# Tuning a helical minibinder against a Pontibacter STAS/SEC14 protein

The surface this binder covers is a largely helical patch of a STAS/SEC14 domain-containing protein from Pontibacter. One stretch presents leucines among charged and polar side chains, and a neighbouring stretch presents a tryptophan, an asparagine and a pair of prolines. The 72-residue minibinder lays two helices across them.

Target sequence: MTAIHKQDLPFLTITFRQDLDVLFCRWRVAVEGPQFTEGYLAALKLALQHRSRFWLHDLRMRNISSEQERSWFIANMSPPAATMAPGIFIAYLMSPLQRQNLVSETKPISEVIHYSPHLHARYFISEHNALEWLEACRLQAVP

Starting binder: NSSRSRRQRELLEALINKLEDQVDEYMDRLKELSRAGASSSEREALYAEFAKKFDAAADKIENLERQMRANQ

Computed backbone of the complex, before any changes:
């Protein structure tokens, strides 16, 4: 427990829970593009240090990302994710309203999103269910 | 060959540490652009630069991992 397991930014608290093998990213406010990129790079830094492949992103207090922000996310997180075989799994924790807004975009919210061969995500309203999914991902050979 | 395996694991760790350093540099460069009031074009150029750096780092790490699997 001597390694750095937590980083605080004004808009985001990142905590690596070694006992759960989960990187918790608690977004505290709506953010703009520079904060969006800084937050995800800070999370990536801790993930690389701990070789953490299972991330929970609590988005209930954050705005919905733009298409430009999602494109940046995929382009910049996918190559590092490939260095962490078999890949990174992200549970997004959202409010019911945020989830409803996303259902109208591209895919059913209950399905796993495959951003790239090594970068996967899924949406949840329940943190308990999100953590159960991440544990299931850890125990399975195939996502 | 445990000597080869140890050497490869040490190299892999060094490549990952280098990627971590690139993430730190990226964050510093983004903060500099924000302080300077940089244009969208300047930010996009930085994004392209680091996407390329991340691709190169991932290629090196994946190539080494492939070699390590072949050597068992």
């Amino acid at each position: 427990m001597t390694a750095i397991h937590k980083q605080d930014l004004p808009f985001l608290t990142i905590t690596f829970r070694q006992d759960l093998d989960v990187l918790f990213c608690r977004w505290r406010v709506a953010v703009e593009g520079p904060q969006f990129t800084e937050g995800y790079l800070a999370a990536l830094k801790l993930a690389l240090q701990h070789r953490s492949r299972f991330w929970l992103h609590d988005l209930r207090m954050r705005n919905i990302s733009s298409e430009q922000e999602r494109s940046w996310f995929i382009a910049n997180m996918s190559p590092p994710a490939a260095t962490m075989a078999p890949g990174i799994f992200i549970a997004y924790l959202m409010s019911p309203l945020q989830r409803q807004n996303l259902v109208s975009e591209t895919k059913p919210i209950s399905e796993v999103i495959h951003y790239s061969p090594h970068l996967h995500a899924r949406y949840f309203i329940s943190e308990h269910n999100a953590l159960e999914w991440l544990e299931a991902c850890r125990l399975q050979a195939v996502p | 060959n445990s000597s080869r395996s140890r050497r490869q694991r040490e190299l892999l760790e060094a490549l990952i540490n280098k990627l971590e350093d690139q993430v730190d540099e990226y964050m510093d460069r983004l903060k500099e652009l924000s302080r300077a009031g940089a244009s969208s074009s300047e930010r996009e150029a930085l994004y392209a630069e680091f996407a390329k750096k991340f691709d190169a780092a991932a290629d090196k790490i994946e190539n080494l991992e492939r070699q390590m699997r072949a050597n068992q």

All structures here are predictions, and every change in binding is a computational model's assessment of them, not a measurement. Each step makes one substitution in the reference, meaning the best binder so far.

## Step 1: p.Glu44Gln

Glu44, on binder helix 2, only grazes the target's Gln68. With glutamine here, the binder is predicted to bind more weakly, so the starting design remains the reference. The variant cannot be placed reliably on the target, and the faint original contact does not explain why removing the charge matters.

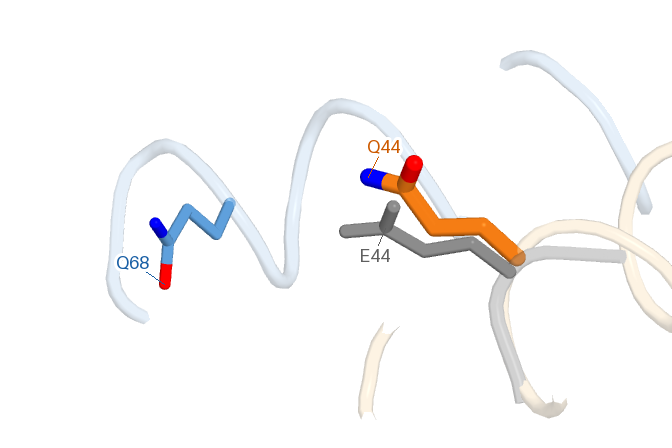
Binder p.Glu44Gln beside target Gln68, with the old side chain gray, the new one orange and target residues blue. Throughout, dashed lines are the polar contacts of just the one model drawn; the description keeps to bonds found in a majority of the models.

## Step 2: p.Lys31Arg

Lys31, on binder helix 1, forms a salt bridge with the target's Glu38. Arginine is predicted to boost binding and is carried forward. It makes the same salt bridge, and its longer reach and broad guanidinium group may meet the carboxylate at a better angle.

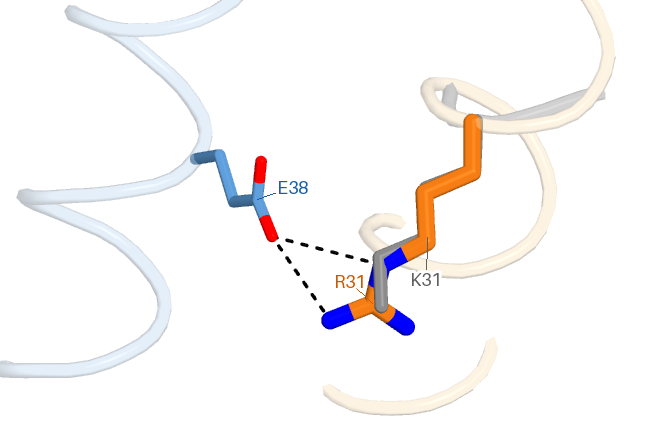
Binder p.Lys31Arg with target Glu38.

## Step 3: p.Met27Leu

The binder's Met27 rests against target Leu41 and Ala42. Leucine makes the design far less likely to bind, by the model, and is dropped. No dependable bound arrangement emerges. Both side chains are hydrophobic, so shape is the likely issue: branched leucine may not fit where flexible methionine does.

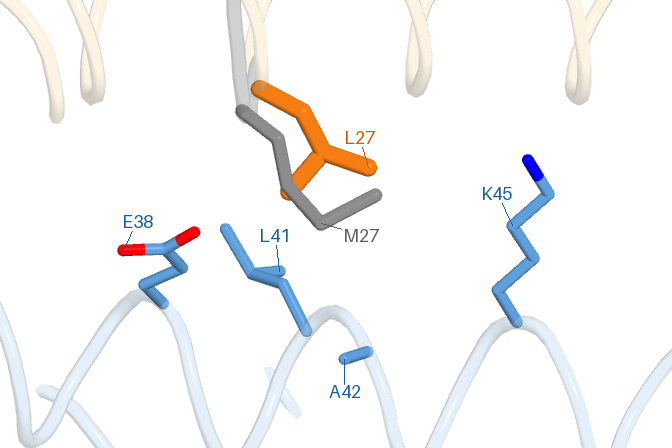
Binder p.Met27Leu overlaid on the earlier pose, with target Glu38, Leu41, Ala42 and Lys45.

## Step 4: p.Leu30Tyr

One turn along helix 1, binder Leu30 lightly brushes the target's Thr37 and Leu41. Tyrosine is predicted to be very harmful, and leucine stays. The variant's position on the target is uncertain, but a large ring with a polar tip may be hard to accommodate here.

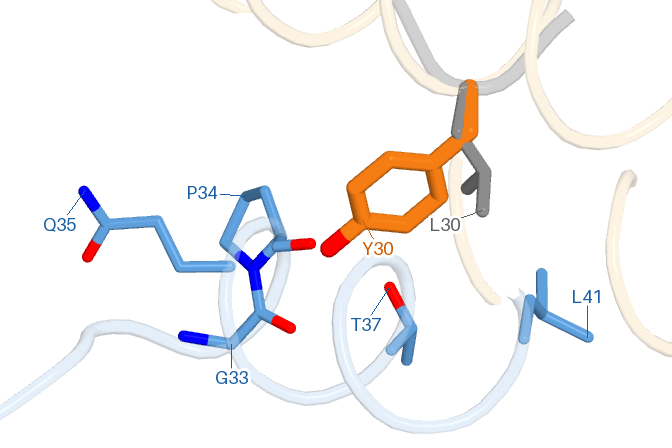
Binder p.Leu30Tyr overlaid on the earlier pose, near target Pro34, Thr37 and Leu41.

## Step 5: p.Leu30Ser

Serine now replaces the same binder leucine at the edge of target Thr37 and Leu41. The design is predicted to bind much more weakly and is set aside, again without a trustworthy complex. Since a larger and a smaller residue both fare badly, the position probably needs a medium-sized nonpolar side chain, perhaps partly to support the binder's own fold.

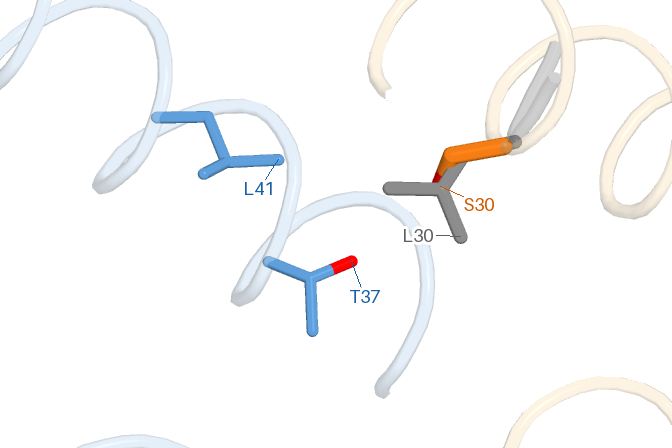
Binder p.Leu30Ser overlaid on the earlier pose, with target Thr37 and Leu41.

## Step 6: p.Glu20Val

In the reference, Glu20 of binder helix 1 lies against the target's Leu48. Valine is predicted to diminish binding sharply and is not kept.

Valine touches target Lys45, Leu48 and Gln49, while binder Ile16 and Glu65 pick up the target's Arg51, the latter through a salt bridge. However, binder Phe54 loses target Leu41 and Asn76. The binder may be shifting, trading central packing for contacts at the rim.

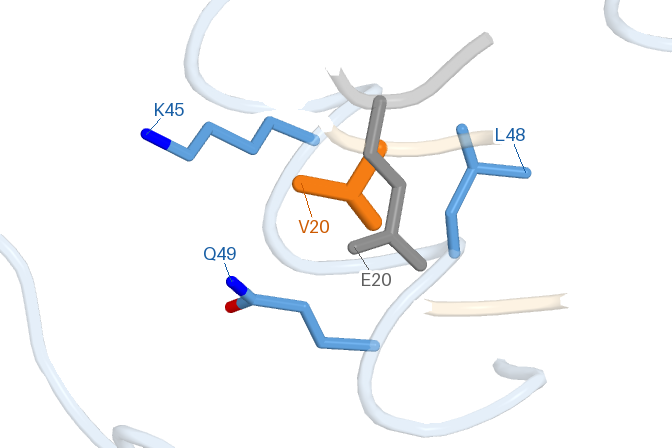
Binder p.Glu20Val with target Lys45, Leu48 and Gln49.

## Step 7: p.Glu65Asp

Glu65, late in binder helix 2, makes only glancing contact with target Thr83. By the model, the aspartate variant is much less likely to bind, so the reference stands. There is no reliable complex to inspect. The charge is unchanged, which leaves aspartate's shorter reach or lower helix propensity as possible causes.

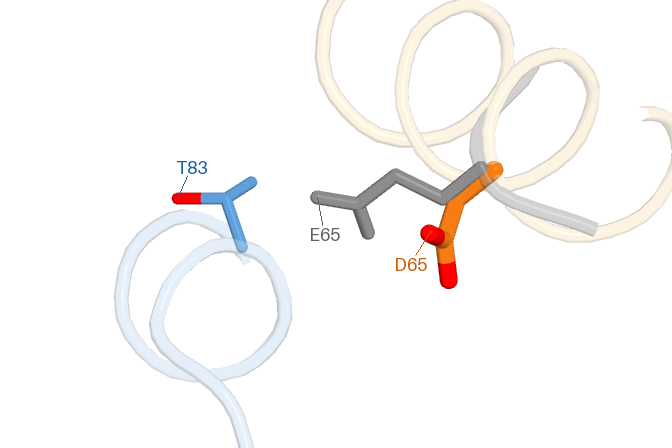
Binder p.Glu65Asp overlaid on the earlier pose, with target Thr83.

## Step 8: p.Glu20Ile

Isoleucine replaces binder Glu20, the glutamate leaning on target Leu48. This design is predicted to bind more tightly and becomes the reference, now carrying Ile20 and Arg31.

Ile20 contacts target Lys45, Leu48 and Gln49, while binder Tyr26 loses its hydrogen bond to target Asn76. Valine reaches the same residues, so hydrophobicity alone cannot be the explanation. Isoleucine's extra carbon may let it cover the patch without disturbing binder Phe54.

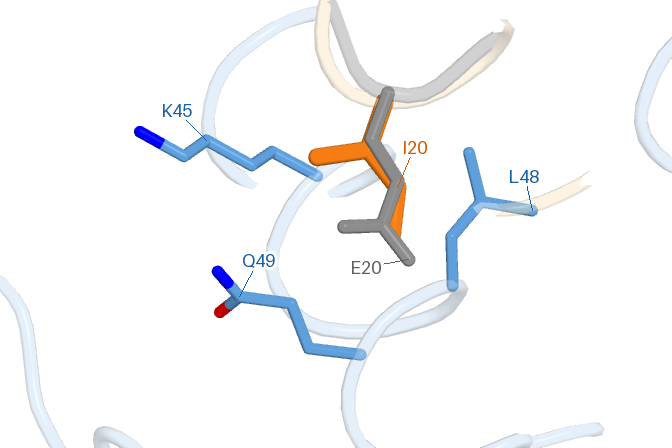
Binder p.Glu20Ile with target Lys45, Leu48 and Gln49.

## Step 9: p.Tyr26Leu

Binder Tyr26 sits against target Leu41 and Trp72 and hydrogen-bonds to the tryptophan. Leucine is predicted to be harmless but brings no gain, so tyrosine stays.

Leu26 retains only the Leu41 contact. Elsewhere, binder Tyr47 gains packing and a hydrogen bond with target Thr37, and binder Asp55 meets target Pro79. These additions may offset the loss.

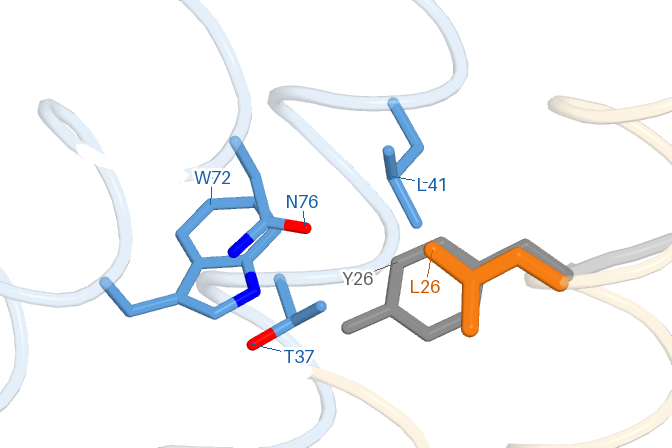
Binder p.Tyr26Leu with target Thr37, Leu41, Trp72 and Asn76.

## Step 10: p.Ala58Asp

Ala58, on binder helix 2, tucks against the target's Pro79. Much weaker binding is predicted with aspartate, and alanine is retained. Asp58 contacts target Thr83 instead, and binder Leu19 comes away from target Leu48. A larger, charged group probably cannot settle on the nonpolar proline ring and nudges the binder aside.

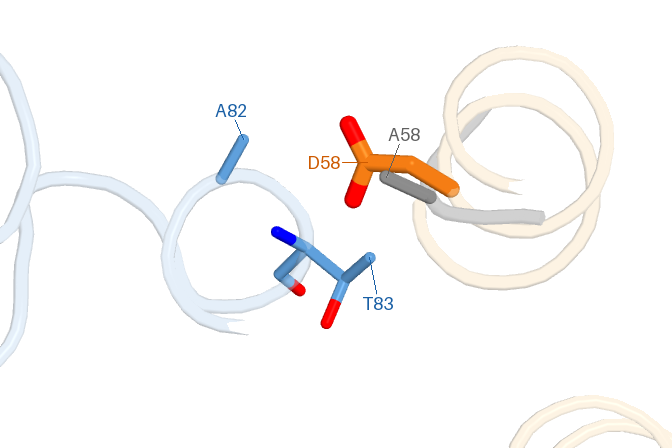
Binder p.Ala58Asp with target Ala82 and Thr83, the old binder overlaid on the new pose.

## Step 11: p.Glu62Ile

A turn further along helix 2, binder Glu62 has no consistent contact with the target. Isoleucine is predicted to boost binding greatly, and it joins the reference.

Ile62 rests on target Ala82, plausibly extending the hydrophobic interface over a methyl group that offers little to a carboxylate. Binder Tyr26 also regains its hydrogen bond to target Asn76 while losing its packing against Trp72, so a small adjustment in fit may contribute.

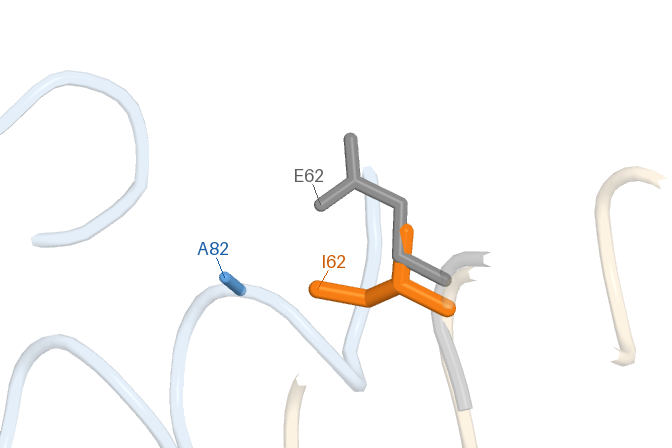
Binder p.Glu62Ile with target Ala82.

## Step 12: p.Val23Tyr

Val23, on binder helix 1, nestles among target Leu41, Leu44 and Lys45. The model rates the tyrosine variant far less likely to bind, and it is discarded.

Tyr23 touches target Leu41, Leu44 and Pro80 and hydrogen-bonds to the backbone of Asn76. Binder Ile16 and Tyr47 gain contacts too. But binder Tyr26 loses its hydrogen bond to target Asn76, and binder Met27 and Leu30 lose target Ala42 and Thr37, respectively. The ring probably acts as a wedge, loosening the following turns of the helix.

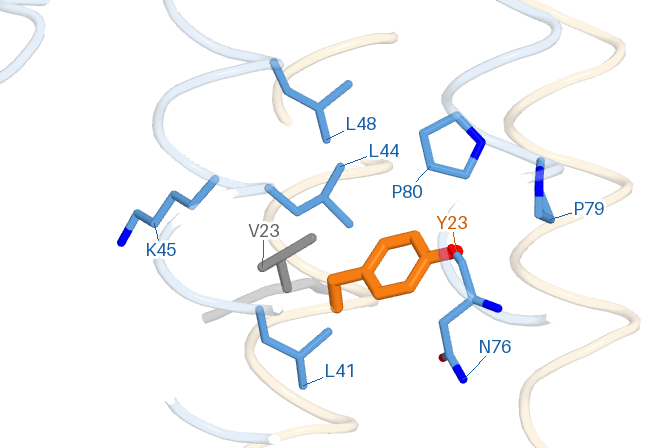
Binder p.Val23Tyr among target Leu41, Leu44, Lys45, Asn76 and Pro80.

## Step 13: p.Tyr26Phe

Binder Tyr26 now lies against target Leu41 and Asn76, with hydrogen bonds to Trp72 and Asn76. Removing its hydroxyl leaves predicted binding about the same, and the reference is unchanged. Phe26 contacts target Thr37, Leu41 and Trp72 without those bonds. Together with the leucine result, this suggests that nonpolar packing can stand in for them.

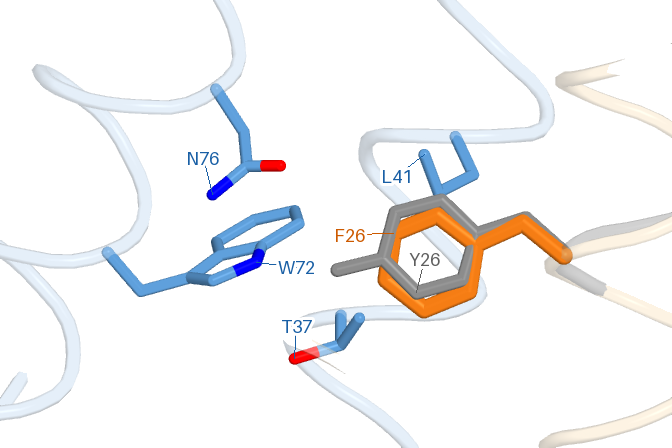
Binder p.Tyr26Phe with target Thr37, Leu41, Trp72 and Asn76.

## Step 14: p.Ser5Met

Ser5, near the binder's N terminus, has no lasting partner on the target. Methionine is predicted to be neutral and is not adopted. It finds no partner either, presumably because this end of helix 1 lies too far away.

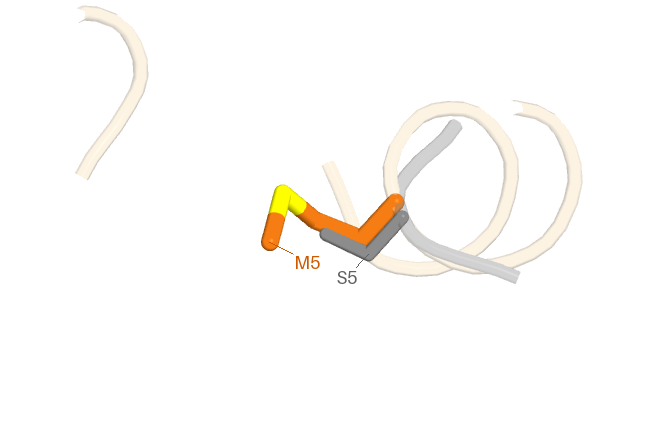
Binder p.Ser5Met, with no target residue close enough to draw.

## Step 15: p.Glu13Ile

Glu13, also on binder helix 1, makes no regular target contact. With isoleucine, the design is about as likely to bind, by the model, so glutamate remains. Ile13 does not engage the target, and binder Leu30 loses target Thr37 at no evident cost. Added hydrophobicity seems to need a surface within reach to be useful.

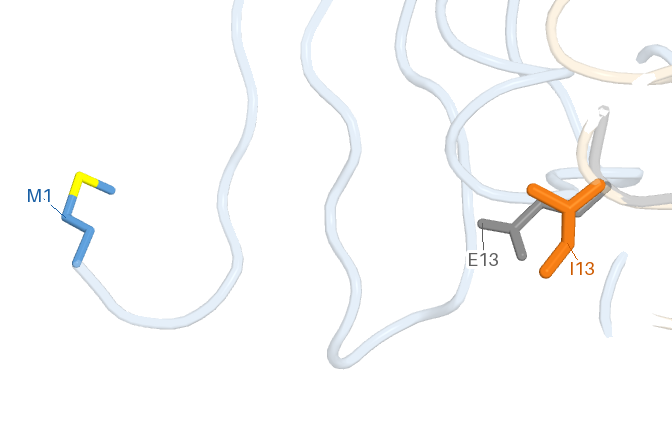
Binder p.Glu13Ile with target Met1.

## Step 16: p.Leu30Pro

In the current reference, binder Leu30 fits against target Pro34, Thr37 and Glu38. Proline is predicted to diminish binding severely and is rejected. Pro30 merely skims Thr37. Losing leucine's nonpolar reach is a likely cause, and proline, which lacks a backbone NH, may also distort the helix.

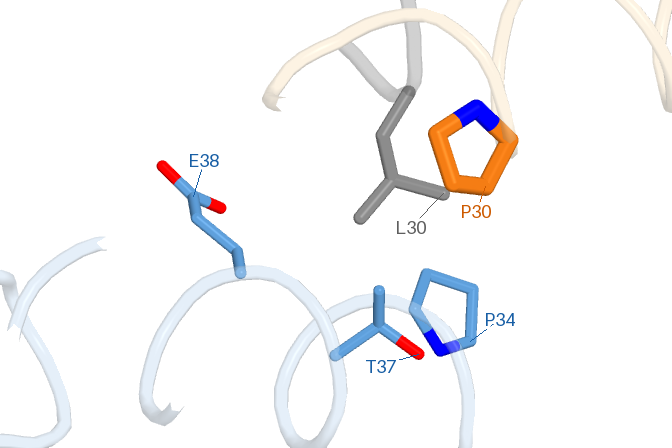
Binder p.Leu30Pro with target Pro34, Thr37 and Glu38.

## Step 17: p.Ile61Asn

Ile61, on binder helix 2, presses against target Thr83. Asparagine is predicted to be harmful, so isoleucine stays.

Asn61 still touches Thr83 and adds a hydrogen bond to the backbone of target Ala82, while binder Ile16 reaches target Arg51. However, binder Ile62 loses Ala82, and binder Phe54 loses target Leu41. The new polar bond apparently does not repay the lost hydrophobic packing.

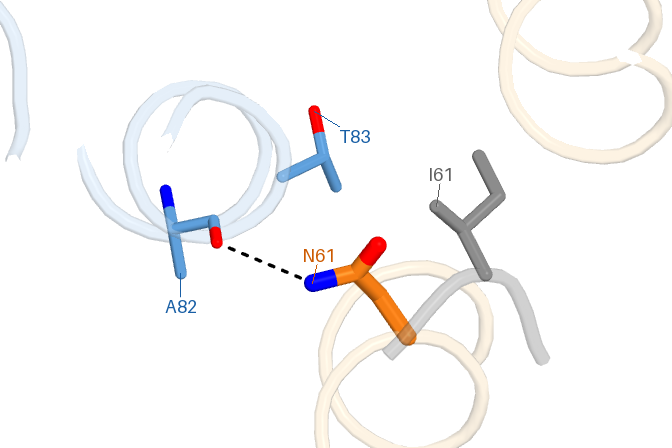
Binder p.Ile61Asn with target Ala82 and Thr83.

## Step 18: p.Asp24Tyr

Asp24, on binder helix 1, lies against target Lys45 and forms a salt bridge with it. The tyrosine variant is predicted to bind far more weakly and is not retained. Its placement is unresolved, but exchanging a charge partner for a bulky neutral ring is a plausible cause.

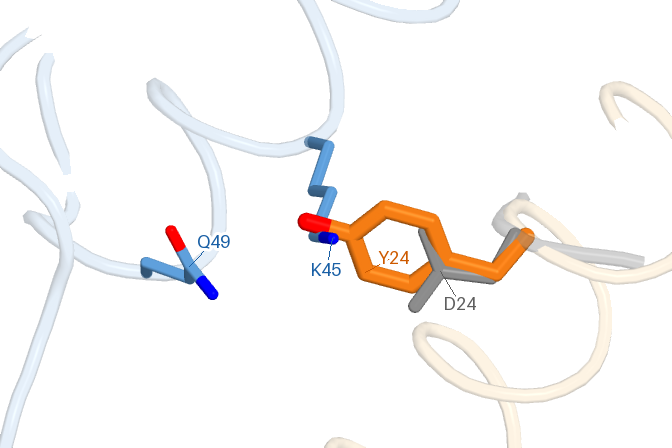
Binder p.Asp24Tyr overlaid on the earlier pose, with target Lys45 and Gln49.

## What this target wants from a binder

The best design is the reference from step 11, combining p.Glu20Ile, p.Lys31Arg and p.Glu62Ile. By the model, it is far more likely to bind than the starting design, and its interface is predicted with confidence.

Final binder: NSSRSRRQRELLEALINKLIDQVDEYMDRLRELSRAGASSSEREALYAEFAKKFDAAADKIINLERQMRANQ

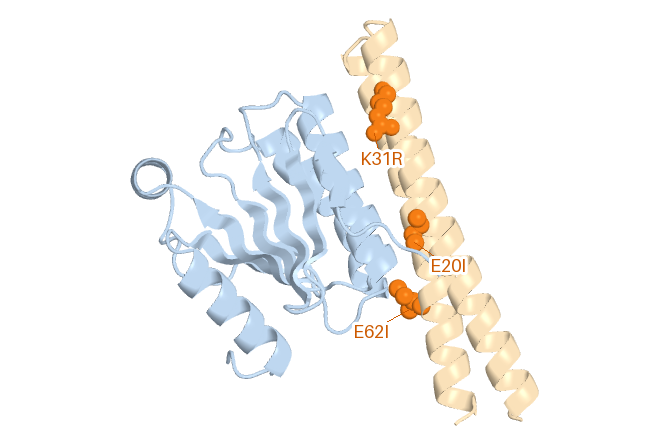
The final complex, with the target pale blue, the binder pale orange and the side chains that differ from the start as orange spheres.

The predictions favor a closely fitted hydrophobic face on helix 1. Binder Leu19, Ile20, Val23 and Met27 cover the target's Leu41, Ala42, Leu44 and Leu48, while binder Leu30 covers target Pro34 and Thr37. Shape appears to matter: isoleucine is preferred to valine at 20, valine to tyrosine at 23, methionine to leucine at 27, and leucine to every alternative tried at 30. Position 26 is more tolerant, accepting tyrosine, phenylalanine or leucine. Alongside this face, the model favors complementary charges, with binder Asp24 opposite target Lys45 and binder Arg31 opposite target Glu38.

On helix 2, the preferred binder residues are small Ala58 against target Pro79, and hydrophobic Ile61 and Ile62 against target Thr83 and Ala82. Binder Phe54 bridges both stretches of the site, although no substitution tests it directly.

The predictions argue against bulky rings at binder positions 23, 24 and 30, serine or proline at 30, aspartate at 58 and asparagine at 61. They also favor keeping binder Glu44 and Glu65, despite their marginal contacts. Above all, they disfavor new contacts that come at the expense of the central hydrophobic packing.